Substitutions in a nanobody designed against Streptomyces RelE

The target was the mRNA-degrading endonuclease RelE from Streptomyces.

Target sequence: MSRYRIQYAGEAEKVRNQMPTAFRARFDAAMASTLGNDPYGHGSRPAVPGQEPTRRHATVAGAIVRYYVGGSPSLVVTAVKIIHG

Starting nanobody, numbered sequentially along the chain: QVQLQESGGGLVQAGGSLRLSCVASGRTSELDPRVWFRQAPGKERKFVAAILDEFTAYAESVKGRFTISRDNAKNTVHLQMNSLKPEDTAVYYCHSQGEGSYDSYWGKGTQVTVSS

Folding the sequences together gives this model.
Amino acid sequence: MSRYRIQYAGEAEKVRNQMPTAFRARFDAAMASTLGNDPYGHGSRPAVPGQEPTRRHATVAGAIVRYYVGGSPSLVVTAVKIIHG
Amino acid sequence: QVQLQESGGGLVQAGGSLRLSCVASGRTSELDPRVWFRQAPGKERKFVAAILDEFTAYAESVKGRFTISRDNAKNTVHLQMNSLKPEDTAVYYCHSQGEGSYDSYWGKGTQVTVSS
Repeated sequence: MSRYRIQYAGEAEKVRNQMPTAFRARFDAAMASTLGNDPYGHGSRPAVPGQEPTRRHATVAGAIVRYYVGGSPSLVVTAVKIIHG
Repeated sequence: QVQLQESGGGLVQAGGSLRLSCVASGRTSELDPRVWFRQAPGKERKFVAAILDEFTAYAESVKGRFTISRDNAKNTVHLQMNSLKPEDTAVYYCHSQGEGSYDSYWGKGTQVTVSS
């Protein structure tokens, strides 16, 4: 069970829904175990250095993810872009 | 608008190497990923590799053989292709995608032919 709830919006939701079933399972597990527990760790970087610290990029299960971190009380990670193939 | 131009394609023997380049001009952003796709004759266009800032992603079929990199000073992305196989033969396209995935830009492509 992760600290942050993971959700997907816009094009990221479409990309996730189009993942092969086995990879989607691994991707979901990796999102939960990494960004879901520490969305500022795991090699995460601000999408634009020196700006919005909650708008992030990271690699998860070999995919590039852009996401936003919602802090207390929500504790949510919202993926908005995924680059996978 | 962004304009993309690929170069570096050609004919090479199996086991050889090629280095592709994609130069971008016009309005560009470090938030826009650069992506290589390839299309073999009669096949759909397929993802090869992507780079966004320091982050990279690769198709399973090219992992360990291809390396994507970026030279921000020259607004150029490279694809180093090693251990080439006949199955890598395709037109390689550079692609850039703007914020929200609605602004999509494609180069004209560069042919890579790998002979056995």

All structures and binding effects described here were computed, and none was measured in an experiment.

1. The complex formed by the target and the binder bearing L31V/E54Q/T56W/S101R was predicted to be far looser than with the starting design. Originally, the binder's Leu31, in CDR1, rested against target Ala47 and Val48, and its backbone hydrogen-bonded to target Arg66. In CDR2, Glu54 formed a salt bridge with target Arg45, while binder Thr56 and Ser101 only grazed the target. Valine is shorter than leucine and glutamine lacks glutamate's charge, so either could have been costly. However, the mutant could not be placed reliably on the target, and no single substitution could be blamed.

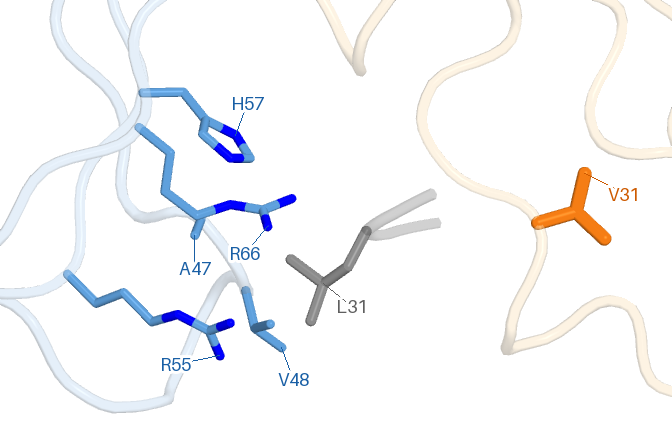
L31V overlaid on the earlier design's pose near target Ala47, Val48 and Arg66, with the old side chain gray, the new one orange and target residues blue. Here and below, any dashes link polar atoms that lie close in one sampled model; some don't hold up in repeat predictions, and the text doesn't count them.

2. In the modelled complex, the L31F/A59V/Q97I/S101N mutant bound far less favorably than the starting design. It put a rigid aromatic ring where Leu31 had fitted against target Ala47 and Val48. Binder Ala59, Gln97 and Ser101 had made only glancing contact with target Gly85, Lys81 and Glu11, respectively. No dependable binding arrangement emerged, and the effects of the substitutions could not be separated.

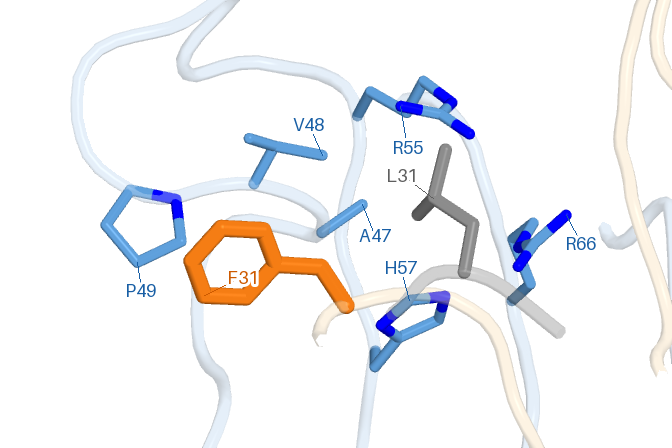
L31F with target Ala47, Val48, Pro49 and Arg66.

3. With E99K, predicted binding deteriorated sharply relative to the starting design. The binder's Glu99, in CDR3, had formed salt bridges with target Arg55 and Arg66, whereas the mutant had no well-defined position on the target. Lysine reverses the charge, so it probably replaced attraction to these arginines with repulsion.

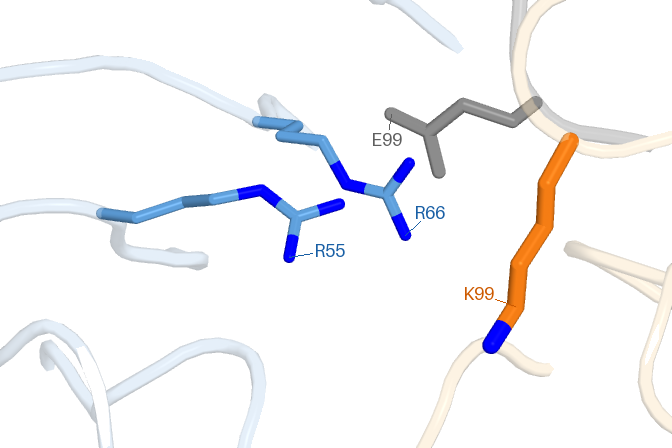
E99K with target Arg55 and Arg66.

4. The L31I mutant's predicted affinity for the target decreased greatly from that of the starting design. Its placement was too uncertain to show whether the contacts with target Ala47, Val48 and Arg66 survived. Isoleucine matches leucine in size and is also hydrophobic, but it branches next to the backbone. This suggested that side-chain shape mattered at binder position 31.

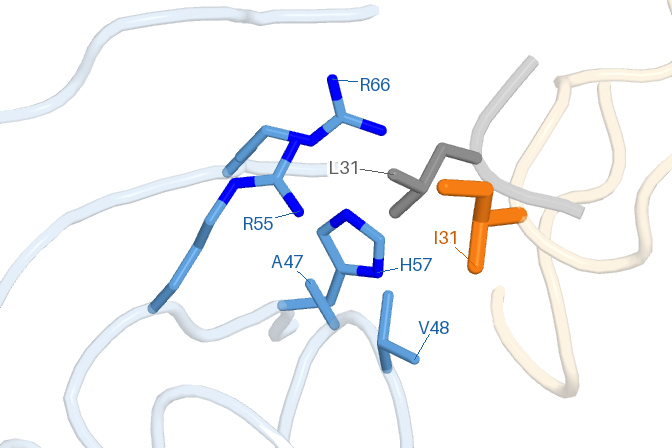
L31I with target Ala47, Val48 and Arg66.

5. The complex with the binder bearing S101G was expected to be much looser than with the starting design, still the best design so far. Ser101, in CDR3, had only brushed target Glu11, and the mutant had no convincing bound position. So faint a contact did not explain so large a loss.

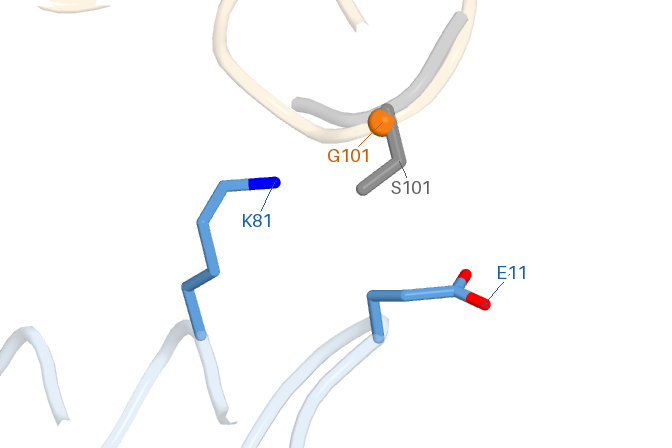
S101G with target Glu11 and Lys81.

6. In the computed complex, the G98T mutant bound more favorably than the starting design and became the best design so far. The binder's Gly98, in CDR3, had lightly touched target Lys81, and Thr98 made no lasting target contact, so direct interactions did not account for the gain. Threonine allows fewer backbone conformations than glycine and may have steadied the loop. G98T was carried forward.

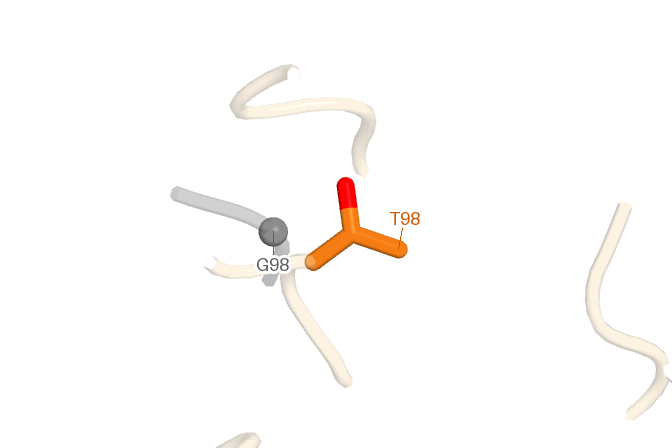
G98T, with no target residue near enough to be drawn.

7. With Q97D, predicted binding deteriorated relative to the best design so far. Gln97, in CDR3, had hydrogen-bonded to target Lys81. Asp97 formed a salt bridge with that lysine, but it also brought a negative charge close to target Glu11. In this setting the repulsion may have outweighed the attraction, since a new charge feels all its neighbors, including those of the same sign.

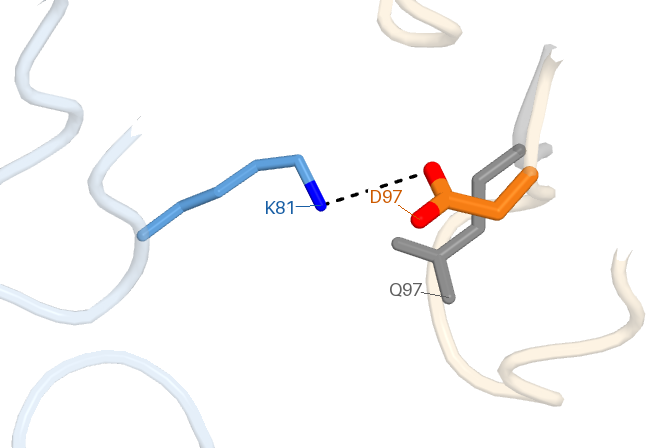
Q97D with target Lys81.

8. The L31V mutant's computed affinity fell far below that of the best design so far. Leu31 had still lain against target Ala47 and Val48, with its backbone bonded to target Arg66, and the mutant could not be positioned with any certainty. Valine is shorter than leucine and shares isoleucine's early branch point, so it plausibly fitted this hydrophobic patch less well.

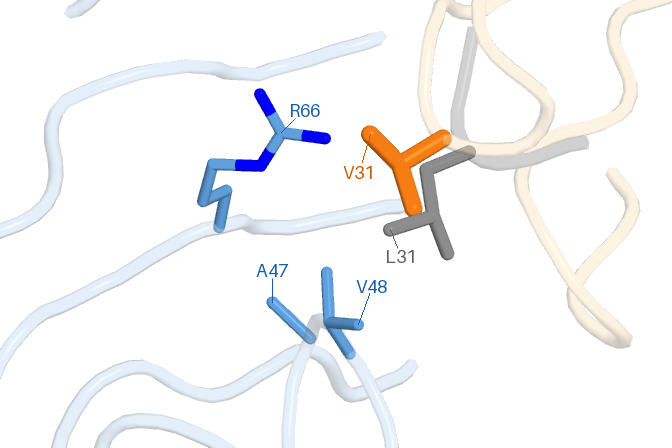
L31V with target Ala47, Val48 and Arg66.

9. The complex with the binder bearing A50F was predicted to be far looser than with the best design so far. Ala50, in CDR2, had just reached target Ile64 and Ile83. A larger hydrophobic group can suit such neighbors if there is room for it, but this mutant yielded no trustworthy arrangement. The ring may have crowded the interface or the binder's own side chains.

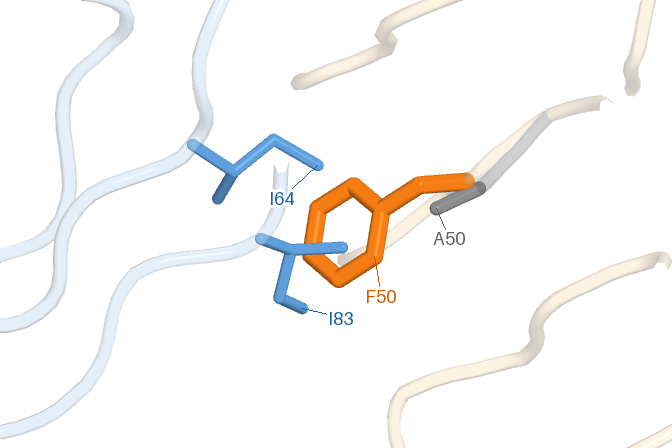
A50F overlaid on the earlier design's pose, with target Ile64 and Ile83.

10. In the modelled complex, the D53A mutant bound more favorably than the best design so far. Asp53, in CDR2, had no stable partner on the target, and Ala53 only skimmed target His57. That contact seemed too light to explain the gain alone. Removing a charge with no partner across the interface may have lowered the cost of shedding water on binding. D53A was kept alongside G98T.

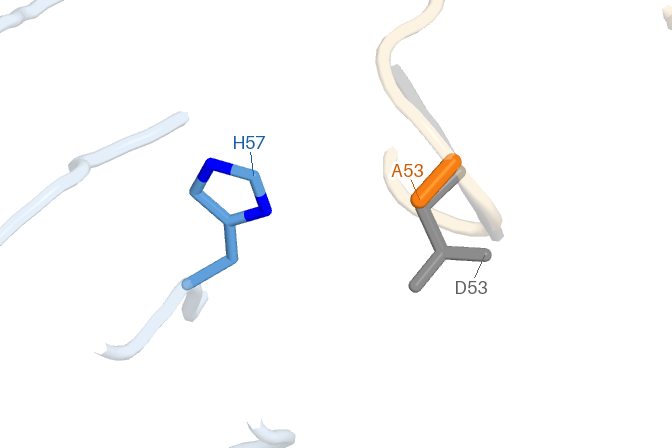
D53A with target His57.

11. With A50M, computed binding deteriorated severely relative to the best design so far. Where the binder's Ala50 had sat lightly against target Ile64 and Ile83, methionine left the whole binding geometry uncertain. Both a flexible chain and a rigid ring had now fared badly, which pointed to limited space at this position.

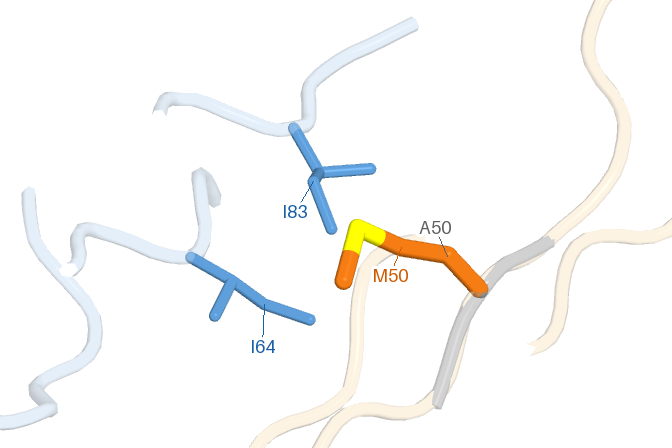
A50M overlaid on the earlier design's pose, with target Ile64 and Ile83.

12. The P33A mutant's predicted affinity stayed about level with that of the best design so far. Pro33, in CDR1, had pressed against target Ile83, which the smaller alanine hardly reached. Binder Leu31 also lost its contacts with target Ala47, Val48 and Arg66, while binder Asp32 gained salt bridges with target Arg66 and Lys81. The loop appeared to trade one set of interactions for another of similar value. The mutant was not adopted.

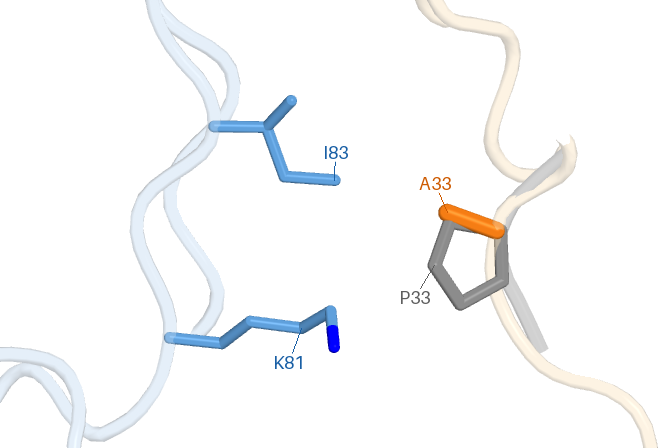
P33A with target Lys81 and Ile83.

13. The complex with the binder bearing L31I, now on top of D53A/G98T, was predicted to be looser than with the best design so far. Ile31 kept the backbone hydrogen bond to target Arg66 and the contact with Val48, but its side chain lay against target His57 in place of Ala47 and Arg66. The penalty was milder than in mutant 4, yet leucine's shape again seemed the better fit.

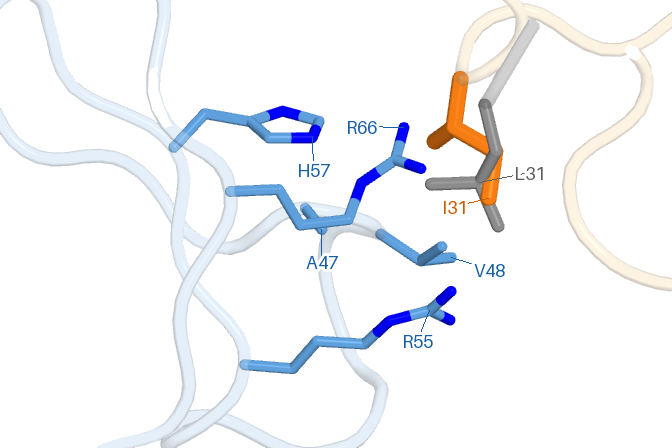
L31I with target Ala47, Val48, His57 and Arg66.

14. In the computed complex, the P33A/Q97D/S101G/S104Q mutant bound more favorably than the best design so far, and all four substitutions were carried forward. As with P33A alone, binder Leu31 gave up its contacts and Asp32 paired with target Arg66 and Lys81. Binder Asp97 replaced a hydrogen bond to Lys81 with a salt bridge, and binder Leu52 gained contact with target Ile83. CDR3 positions 101 and 104 had no persistent target contact before or after. Individually, P33A had been neutral, and Q97D and S101G had been harmful in earlier designs. Their effects may therefore have depended on context, but S104Q had not been tested alone, and no one substitution could be credited.

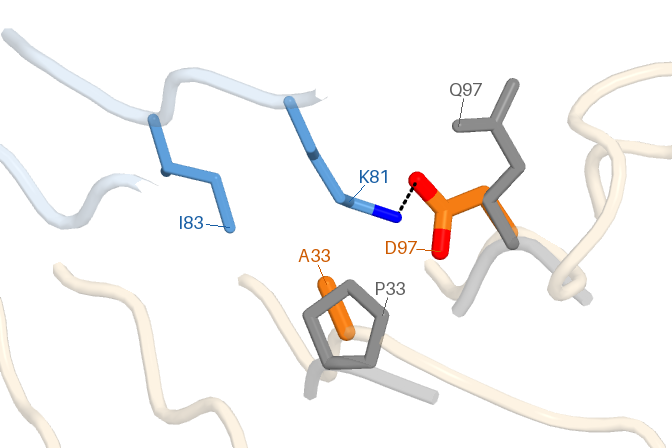
Q97D and P33A with target Lys81 and Ile83.

15. With D32N, predicted binding deteriorated greatly relative to the best design so far. The binder's Asp32 had bridged target Arg66 and Lys81, whereas Asn32 held no stable contact with the target. Asparagine has nearly the shape of aspartate without its charge, so the comparison suggested that the negative charge anchored this part of CDR1.

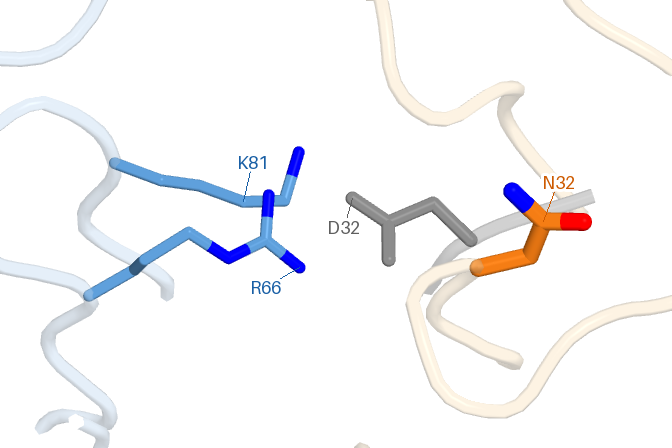
D32N with target Arg66 and Lys81.

16. The D32E/F55W/T56D/A57L mutant's modelled affinity dropped far below that of the best design so far. Binder Glu32 preserved the salt bridges, and Leu57 still met target Ile64. In CDR2, Phe55 had nestled among target Arg45, His57, Ala58 and Ile64, but the larger Trp55 lay against Arg45, Pro46 and Pro49 and hydrogen-bonded to the target backbone at Pro46 and Ala47. Binder Asp56 added a backbone hydrogen bond to Arg45. The whole binder shifted: its framework Phe37 took over target His84 and Gly85 from Phe47, and its Leu52 left target Ile64. The new contacts apparently did not make up for the old fit, though the responsible substitution was not isolated.

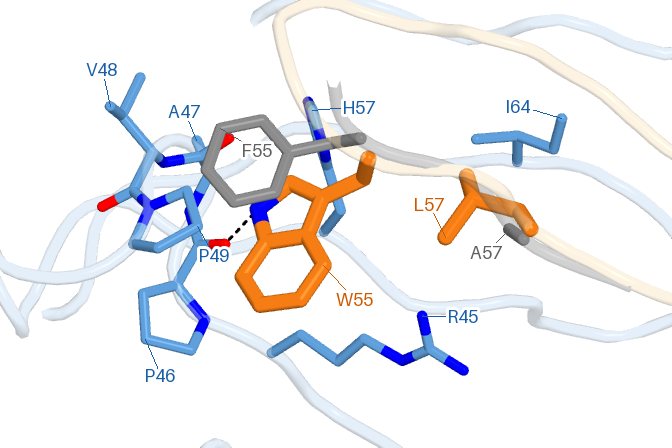
F55W and A57L, with the old binder overlaid on the new pose, near target Arg45, Pro46, Pro49, His57 and Ile64.

17. The complex with the binder bearing L52A/F55M/A57G/E99S was expected to be far looser than with the best design so far. Binder Leu52 had contacted target His57, Ile64, Lys81 and Ile83, and binder Phe55 and Ala57 had also helped cover Ile64. The substitutions pared down this hydrophobic surface and removed the charge with which Glu99 had paired with target Arg55. No reliable bound structure resulted, and any of these losses could have contributed.

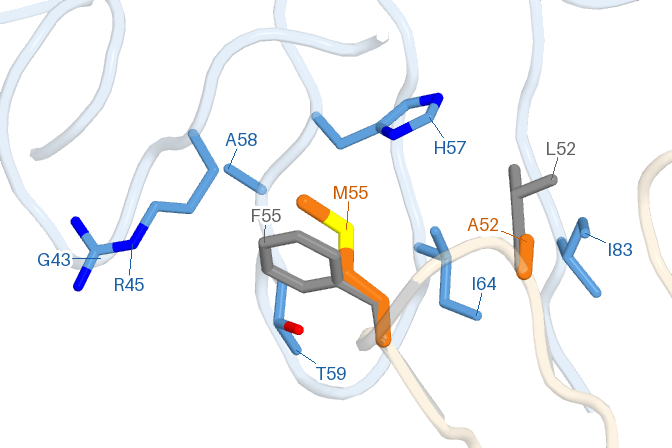
F55M and L52A overlaid on the earlier design's pose, with target Arg45, His57, Ala58, Ile64 and Ile83.

18. In the modelled complex, the D32S mutant bound much less favorably than the best design so far. Ser32 offered only a hydrogen bond to target Arg66 in place of the salt bridges to Arg66 and Lys81. Binder Glu99 picked up a salt bridge with Arg66, while binder Leu52 lost contact with target Ile83. As with asparagine, a neutral polar group seemed unable to stand in for the carboxylate.

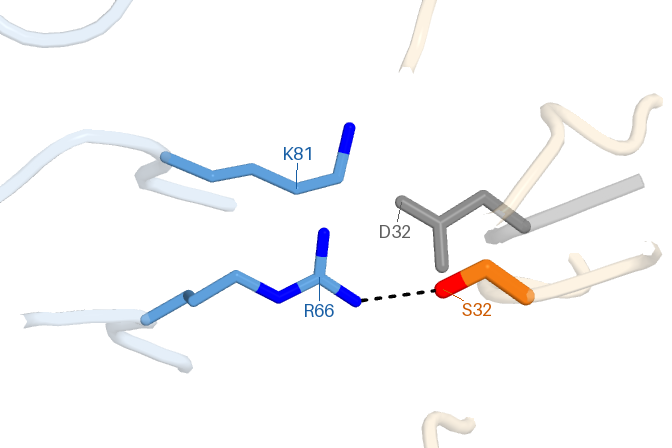
D32S with target Arg66 and Lys81.

19. With G100D, predicted binding remained essentially unchanged relative to the best design so far. Neither glycine nor aspartate at this CDR3 position made sustained contact with the target, so the added charge probably had no partner within reach. The substitution was not kept.

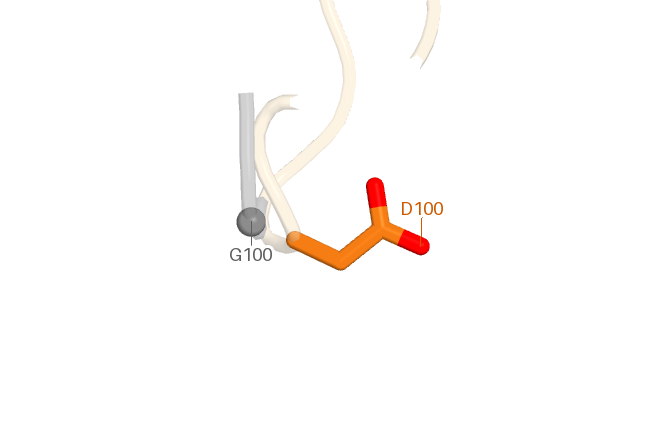
G100D, with no target residue near enough to be drawn.

The best design overall was mutant 14, which carried P33A/D53A/Q97D/G98T/S101G/S104Q relative to the start. It was predicted to bind far better than the starting nanobody, and its interface was modelled with confidence.

Final sequence: QVQLQESGGGLVQAGGSLRLSCVASGRTSELDARVWFRQAPGKERKFVAAILAEFTAYAESVKGRFTISRDNAKNTVHLQMNSLKPEDTAVYYCHSDTEGGYDQYWGKGTQVTVSS

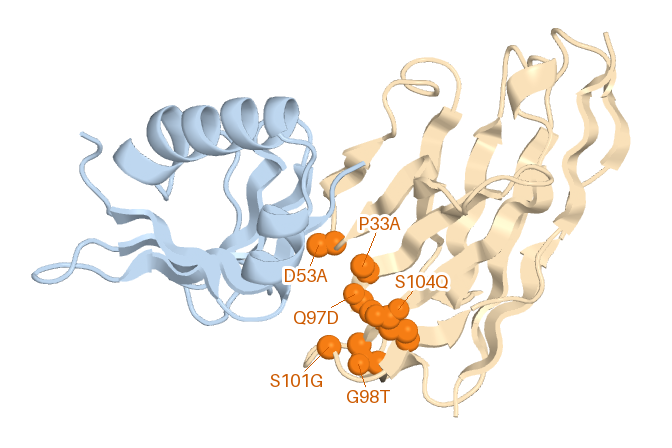
The whole final complex, with the target pale blue, the binder pale orange and the side chains that differ from the start as orange spheres.

The predictions favored a binder that met the target's basic residues with well-placed acidic side chains: Asp32 facing target Arg66 and Lys81, Asp97 facing Lys81, and Glu99 facing Arg55. The evidence was clearest at position 32, while Asp97 was favored only in combination with Ala33, Gly101 and Gln104. Hydrophobic side chains carried the rest of the interface. Binder Leu52, Phe55 and Ala57 covered the target's strands around His57 and Ile64, and framework Phe47 lay against target Ile83, His84 and Gly85. Alanine at binder position 53 and threonine at 98 also helped, despite making little or no direct contact.

The predictions disfavored neutralizing the binder's Asp32, reversing the charge of Glu99 and putting a bulky residue in place of Ala50. Resizing the CDR2 side chains at 52, 55 and 57 also fared badly, although it was tested only alongside other substitutions. While CDR1 rested on target Ala47 and Val48, leucine was preferred at binder position 31, and valine and isoleucine were best avoided.